Mutating a nanobody against the thioesterase YigI

The target is the medium/long-chain acyl-CoA thioesterase YigI of Escherichia coli O6:H1: MSAVLTAEQALKLVGEMFVYHMPFNRALGMELERYEKEFAQLAFKNQPMMVGNWAQSILHGGVIASALDVAAGLVCVGSTLTRHETISEDELRQRLSRMGTIDLRVDYLRPGRGERFTATSSLLRAGNKVAVARVELHNEEQLYIASATATYMVG

The starting binder is a nanobody, numbered sequentially rather than by an antibody scheme: QVQLVETGGGLVQPGGSLRLSCTASGFVFEFYSMNWVRQAPGKGLEWLSLIISFGGDTSYADSVKGRFTISRDNAKNTLYLQMNSLQPDDTAVYFCARAELSEREPSIDAIDHWGQGTQVTVSS

Computed backbone of the complex, before any changes:
Amino acid sequence: MSAVLTAEQALKLVGEMFVYHMPFNRALGMELERYEKEFAQLAFKNQPMMVGNWAQSILHGGVIASALDVAAGLVCVGSTLTRHETISEDELRQRLSRMGTIDLRVDYLRPGRGERFTATSSLLRAGNKVAVARVELHNEEQLYIASATATYMVG
Amino acid sequence: QVQLVETGGGLVQPGGSLRLSCTASGFVFEFYSMNWVRQAPGKGLEWLSLIISFGGDTSYADSVKGRFTISRDNAKNTLYLQMNSLQPDDTAVYFCARAELSEREPSIDAIDHWGQGTQVTVSS
Repeated sequence: MSAVLTAEQALKLVGEMFVYHMPFNRALGMELERYEKEFAQLAFKNQPMMVGNWAQSILHGGVIASALDVAAGLVCVGSTLTRHETISEDELRQRLSRMGTIDLRVDYLRPGRGERFTATSSLLRAGNKVAVARVELHNEEQLYIASATATYMVG
Repeated sequence: QVQLVETGGGLVQPGGSLRLSCTASGFVFEFYSMNWVRQAPGKGLEWLSLIISFGGDTSYADSVKGRFTISRDNAKNTLYLQMNSLQPDDTAVYFCARAELSEREPSIDAIDHWGQGTQVTVSS
């Protein structure tokens, strides 16, 4: 049928698609720093368009939620697609077409101040239909800005 | 098996336009960056343009920038090259070329499959 990809190749392809090819994520300047079977780490730099409270120069809550959502999707999708050592290109395409965010609950813990932010995600549970991830956002001084739990459709 | 089949070549007058197509089969087309490369008579290969996997970002050689436009239709497994303002020194065999998986940079060395090419001749 089609080519067979290793887990490493599948993760790289998913990372490219989510971070570098989706227009919204590109506009936010997302960079993929780490991407492993059960862990993902994204970074982005502050930009004037991202400021939600002009008087205090803090990140818009929607920017924070978007970064957490992308990080959660990466780990949920990646873990599902790498359950086995290999996956065919056709199966990867079919599974990607069925995946999406079901729920994202964000706790905004501190004002989003800083010049550079890092979103990290780790897998909490991977079922046949649904995966769950924990995501955290920190600034360059490791200030803990926000956390989220995300539920993602994977089947 | 991977196949790339170019069509749309032919004879055109200077200043004219031509659109090349490349139909891909045997692989998941949208997963791969795609290139156009040409070879003029008696010359080496010249990389012309790249469009990355899934689409969006494109790159062009200085010699064709502003005149050529690369595009892809992932639903039809087809790569395109729109060529405008053609000059006699654009005469060449034009090749559709697939980059290695996850490759985003223009490089002839990163091409893993080639079409057979289509002849473009620009002449009065």

All structures and changes in binding described here are computational predictions, not laboratory measurements.

The first round introduces p.Val28Ser + p.Glu30Asp + p.Asp57Thr + p.Ala110Glu, spanning all three complementarity-determining regions (CDRs), and is predicted to destabilize the complex greatly. Ser28 hydrogen bonds to target Glu89 and Arg93, and Asp30 preserves the salt bridge to the latter, but uncharged Thr57 loses the bridge to target Arg26. The binder shifts, and its Phe31 leaves target Leu13. No single mutation can be blamed, and the starting design remains the running best.

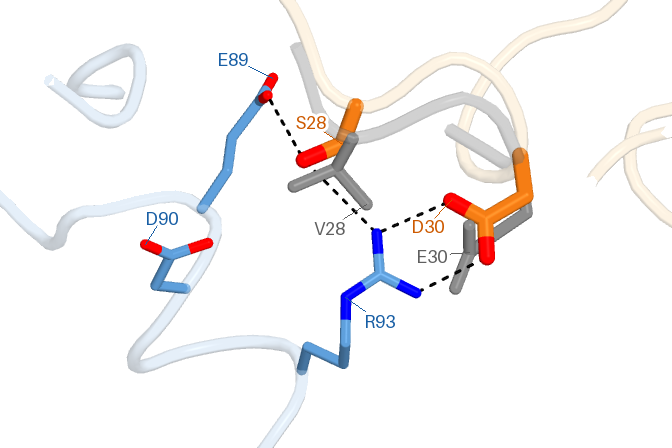
Mutations p.Val28Ser + p.Glu30Asp beside target Glu89, Asp90 and Arg93, with old side chains gray, new ones orange and target residues blue. These views use one predicted model apiece and draw its polar contacts as dashes; only those that persist from model to model count as bonds in the text.

In round two, p.Val28Thr + p.Phe54Asp + p.Leu101Ile + p.Ser102Gly leaves predicted affinity about the same and is not retained. In CDR2, Asp54 gives up the phenyl ring's hydrophobic contacts with target Leu13 and Met17. Gains in CDR3 may compensate, as Ile101 reaches target Leu5 and binder Glu103 pairs with target Lys12.

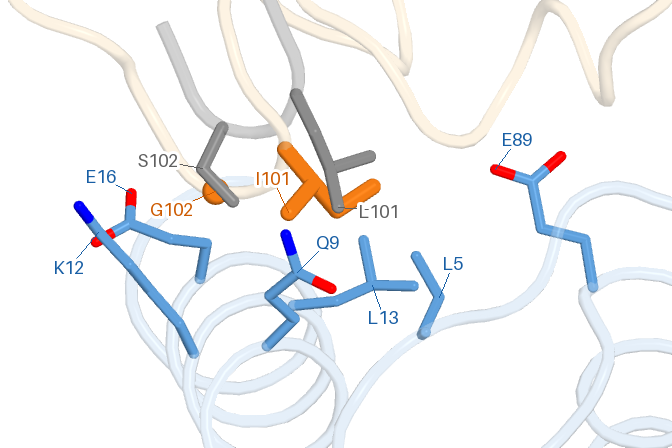
Mutations p.Leu101Ile + p.Ser102Gly with target Leu5, Gln9, Lys12, Leu13 and Glu16.

Round three, p.Val28Tyr in CDR1, matches the running best in silico without replacing it. Tyrosine hydrogen bonds to target Asp90, but the backbone hydrogen bond to target Glu89 disappears, apparently an even exchange.

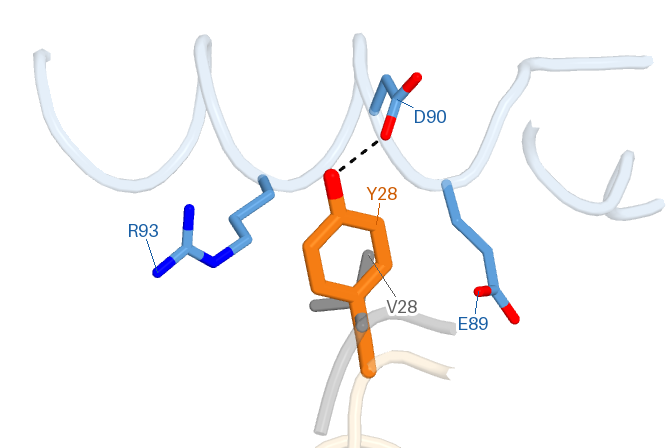
Mutation p.Val28Tyr with target Glu89, Asp90 and Arg93.

The fourth round, p.Glu30Asp + p.Phe54Ala, is predicted to be neutral and is set aside. The shorter acid still reaches target Arg93. Alanine retains contact only with target His21, while binder Phe31 takes up target Met17, suggesting that the ring at position 54 is dispensable.

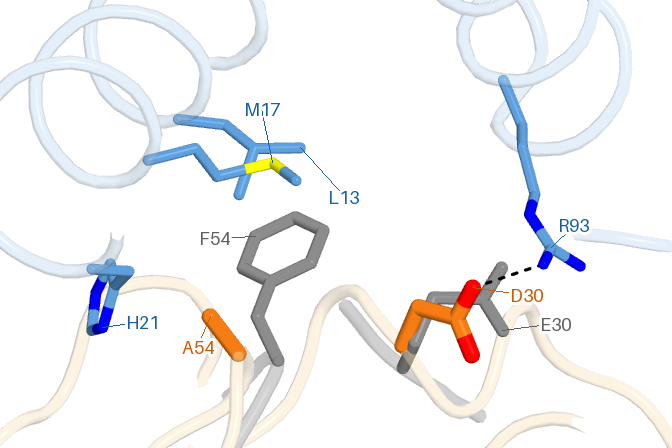
Mutations p.Glu30Asp + p.Phe54Ala with target Leu13, Met17, His21 and Arg93.

With p.Ser53Pro + p.Ser102Gly, round five brings no appreciable change in modelled stability, and neither is kept. Pro53 in CDR2 finds no lasting partner, where serine only grazed target His21. Gly102 replaces serine's packing against target Lys12 with a backbone hydrogen bond.

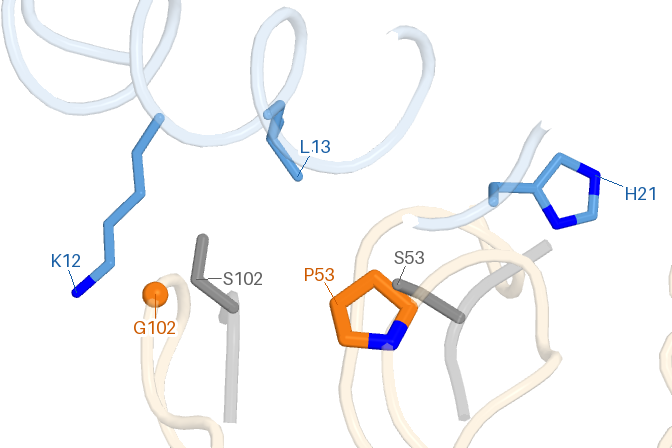
Mutations p.Ser53Pro + p.Ser102Gly with target Lys12, Leu13 and His21.

Round six applies p.Ser53Pro alone, and predicted affinity again holds level. Proline now rests against target Leu13, a nonpolar gain perhaps offset by the lost salt bridge between binder Glu30 and target Arg93.

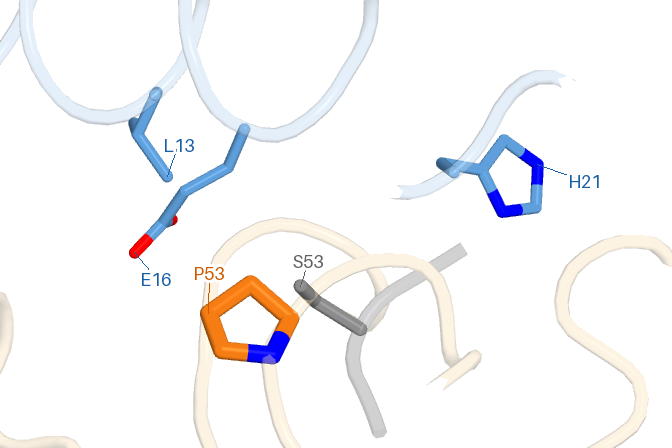
Mutation p.Ser53Pro with target Leu13, Glu16 and His21.

In round seven, p.Ser102Gly performs on a par in silico with the starting design, which is still the running best. Serine lay against target Lys12, whereas glycine merely brushes it, so this side chain seems to contribute little.

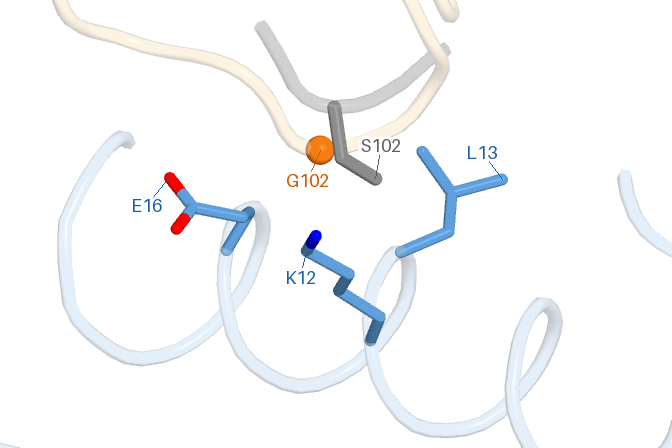
Mutation p.Ser102Gly with target Lys12, Leu13 and Glu16.

Round eight, p.Tyr32Asn + p.Phe54Val, is expected to reduce affinity and is discarded. Tyr32 in CDR1 both packed against and hydrogen bonded to target Glu89, and the shorter asparagine does neither. Val54 keeps only target Met17, and the binder moves. Since other rounds tolerate small residues at 54, losing the tyrosine is the likelier cause, though it is not tested alone.

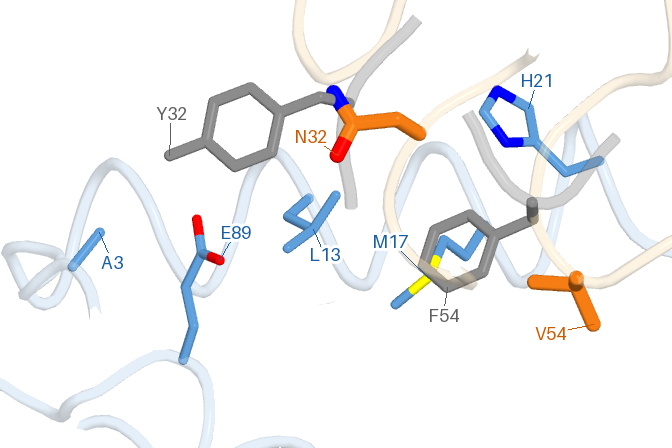
Mutations p.Tyr32Asn + p.Phe54Val with target Leu13, Met17, His21 and Glu89.

Round nine, p.Ser33Ile in CDR1, is predicted to stabilize the complex and becomes the running best. Serine had no stable contact, whereas the larger, nonpolar isoleucine meets His21 on a target helix. Binder Ser53 also packs against that histidine and hydrogen bonds to it. Enclosing the ring more fully plausibly explains the gain.

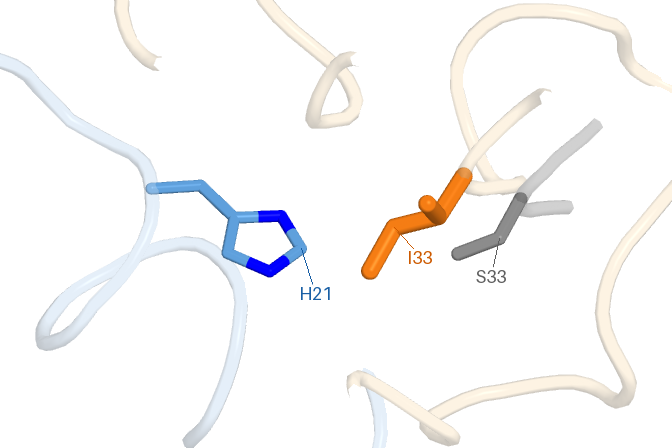
Mutation p.Ser33Ile with target His21.

On this background, round ten adds p.Phe54Asp + p.Leu101Ile, which has little predicted effect and is dropped. Asp54 loses target Met17 and Met22, while Ile101 trades target Leu5 for Lys12. Target Arg26 exchanges its salt bridge to binder Asp57 for a hydrogen bond to the backbone of binder Gly56. Binder Ile33 also loses its histidine contact, so that contact alone does not seem decisive.

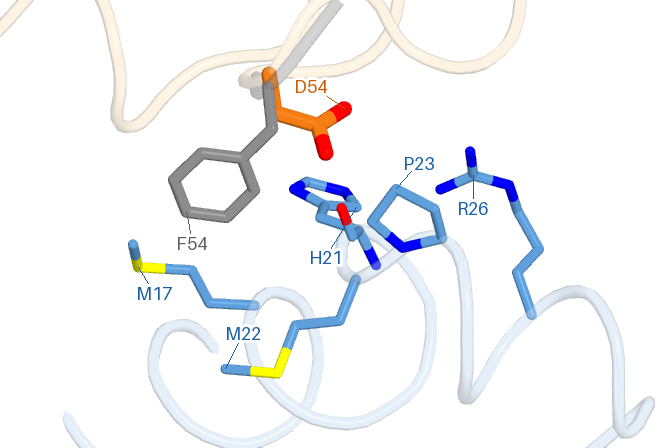
Mutation p.Phe54Asp with target Met17, His21, Met22, Pro23 and Arg26.

In round eleven, p.Phe31Leu underperforms in silico and is rejected. This CDR1 phenylalanine spans two helical stretches of the target, touching Leu13 and Met17 in one and Glu89, Leu92 and Arg93 in the other. Leucine keeps only target Leu13 and Glu89, and the binder repositions. Hydrophobicity alone appears insufficient here without the breadth of the aromatic ring.

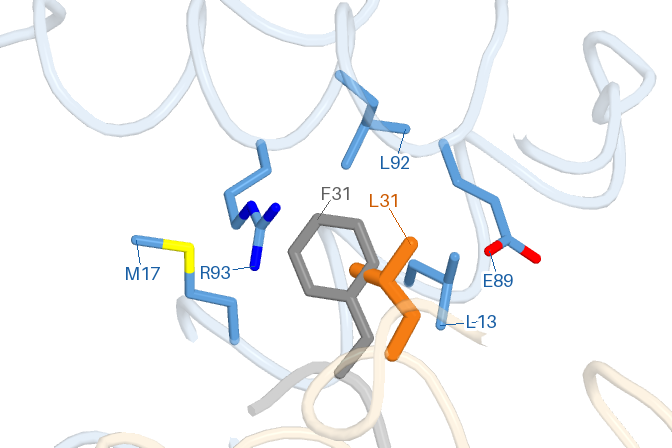
Mutation p.Phe31Leu with target Leu13, Met17, Glu89, Leu92 and Arg93.

The twelfth round, p.Ser53Asn + p.Ser102Phe, is predicted to destabilize the complex and is not carried forward. Asn53 forfeits serine's hydrogen bond and packing with target His21. Phe102 spreads across target Gln9, Lys12, Leu13 and Glu16, but the binder shifts and its Val28 loses the backbone bond to target Glu89. The added bulk may win local contacts at the expense of the overall fit.

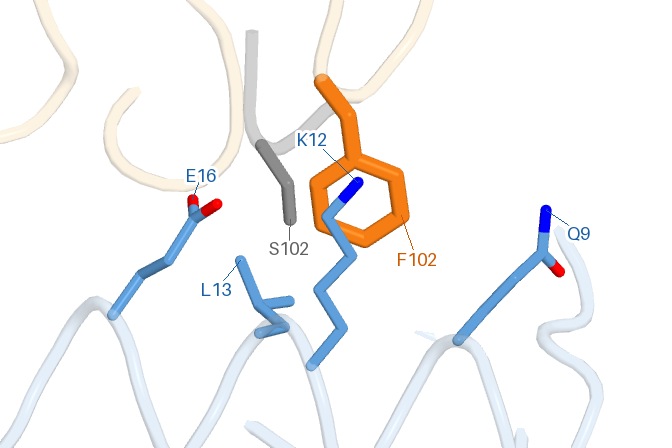
Mutation p.Ser102Phe with target Gln9, Lys12, Leu13 and Glu16.

Round thirteen combines p.Ser53Pro + p.Phe54Asp + p.Ser102Gly + p.Asp109Gly, with expected affinity essentially unchanged, so the running best stands. Pro53 covers target Met17 and His21, perhaps standing in for the phenyl ring, while Asp54 touches target Pro23. Neither new CDR3 glycine makes substantial contact.

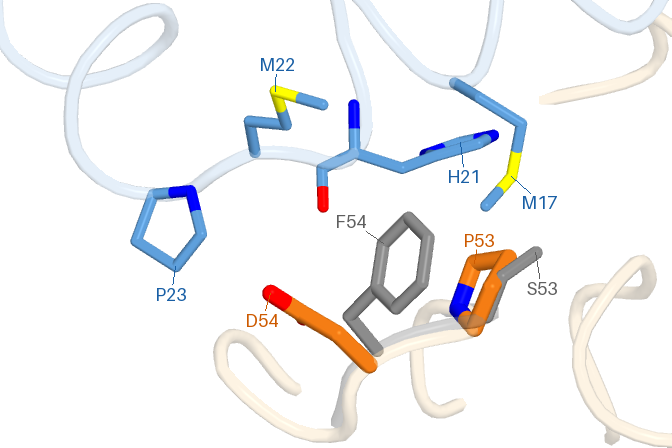
Mutations p.Ser53Pro + p.Phe54Asp with target Met17, His21, Met22 and Pro23.

In round fourteen, p.Ser53Ala + p.Phe54Gly + p.Glu100Ala + p.Ser102Gly is neutral in silico and is not adopted. Ala53 still leans on target His21, while Gly54 and Ala100 have no persistent partners. Even removing the side chain at 54 altogether is tolerated in this combination.

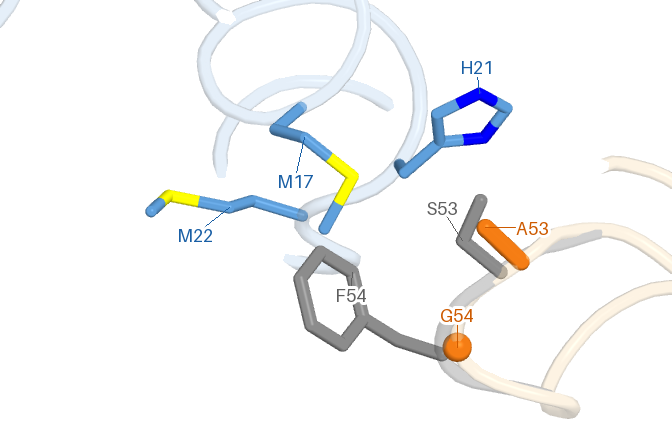
Mutations p.Ser53Ala + p.Phe54Gly with target Met17, His21 and Met22.

Round fifteen, p.Ser53Pro + p.Phe54Asp + p.Asp57Ser + p.Ser102Gly, is expected to enhance affinity, and all four mutations join Ile33 in the running best. Pro53 sits against target Met17 and His21, Asp54 lies loosely near target Arg26, and Ser57 gives up the salt bridge to that arginine. The contacts do not readily explain the gain. Round thirteen kept Asp57, so avoiding nearby acids at 54 and 57 may help, but the two variants also differ at 109.

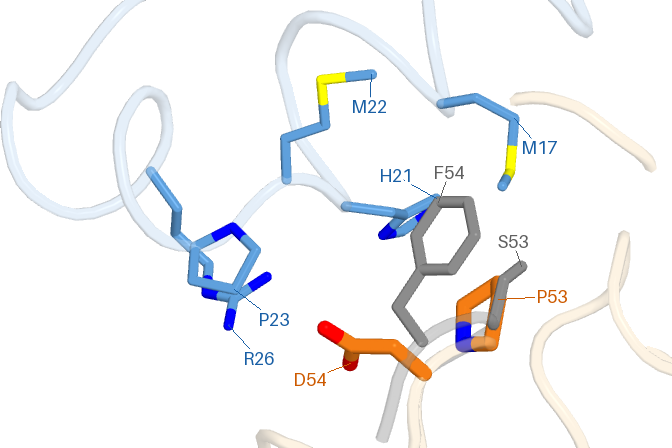
Mutations p.Ser53Pro + p.Phe54Asp with target Met17, His21, Pro23 and Arg26.

In round sixteen, p.Glu100Ala + p.Leu101Ile outperforms the running best in silico and replaces it. Neither residue at CDR3 position 100 steadily engages the target, and isoleucine touches target Lys12 and Leu13 just as leucine did, so these contacts leave the improvement unexplained. Each mutation appeared earlier in neutral combinations, suggesting that the pairing or the background matters.

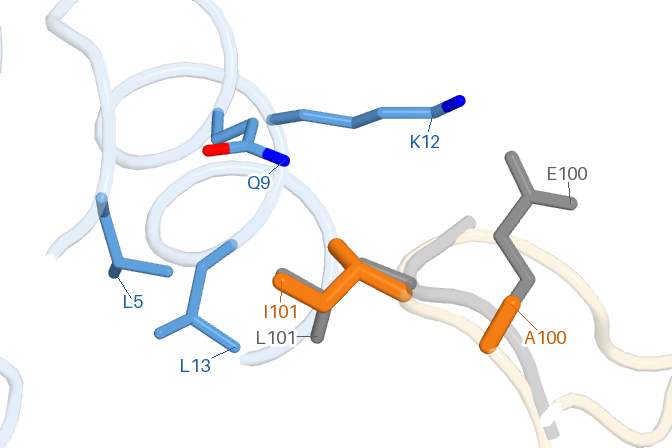
Mutations p.Glu100Ala + p.Leu101Ile with target Leu5, Gln9, Lys12 and Leu13.

Round seventeen, p.Phe27Gln + p.Phe31Arg + p.Pro53Tyr + p.Arg104Leu, is predicted to destabilize the complex severely and is discarded. The binder can no longer be placed reliably, so its new contacts cannot be interpreted. Plausible causes include a charge replacing the central Phe31 ring, bulk at 53, and loss of the salt bridge from Arg104 in CDR3 to target Glu16, but their effects cannot be separated.

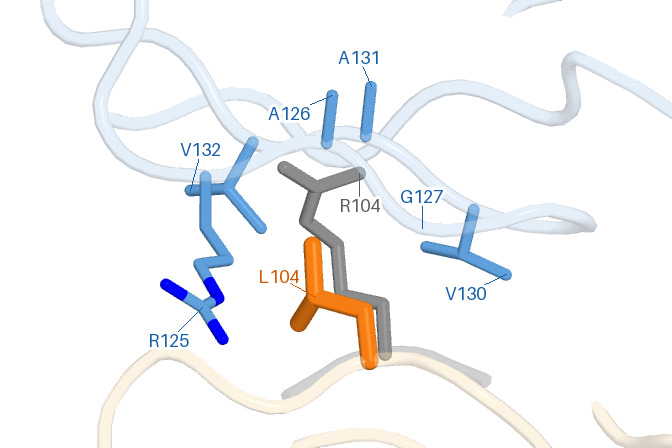
Mutation p.Arg104Leu, with the old binder overlaid on the new pose, near target Arg125, Val130 and Val132.

The best design overall comes from round sixteen and greatly outperforms the start in silico, with a confidently predicted interface. It carries p.Ser33Ile + p.Ser53Pro + p.Phe54Asp + p.Asp57Ser + p.Glu100Ala + p.Leu101Ile + p.Ser102Gly.

Its sequence is: QVQLVETGGGLVQPGGSLRLSCTASGFVFEFYIMNWVRQAPGKGLEWLSLIIPDGGSTSYADSVKGRFTISRDNAKNTLYLQMNSLQPDDTAVYFCARAAIGEREPSIDAIDHWGQGTQVTVSS

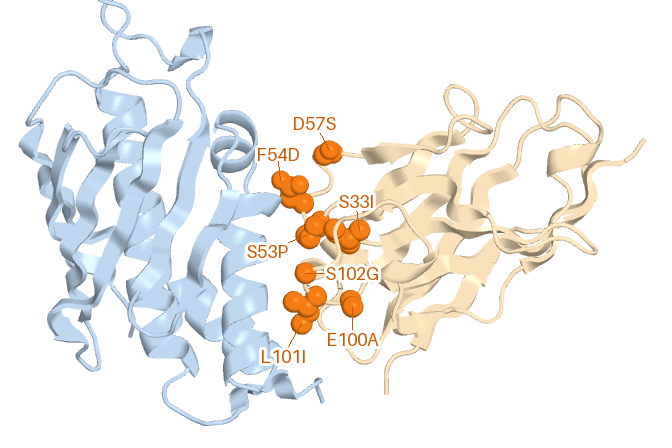
The final complex, with the target pale blue, the binder pale orange and side chains that differ from the start as orange spheres.

Against YigI, the predictions favor a binder anchored by CDR1. The aromatic Phe31 lies between target Leu13 and Leu92, Tyr32 and the backbone of residue 28 hydrogen bond to target Glu89, an acid at 30 faces target Arg93, and nonpolar Ile33 meets target His21. In CDR2 they favor, as a set, compact Pro53 against target Met17 and His21, uncharged Ser57, and Asp54, which forms the salt bridge to target Arg26 in the final model. The favored CDR3 combines small residues at 100 and 102 with a branched hydrophobe at 101 on target Lys12 and Leu13, and pairs Arg104 with target Glu16. The predictions argue against losing the ring at binder position 31 and, less certainly because these mutations came with others, against shortening Tyr32, enlarging 53 or 102, or removing the charge at 104.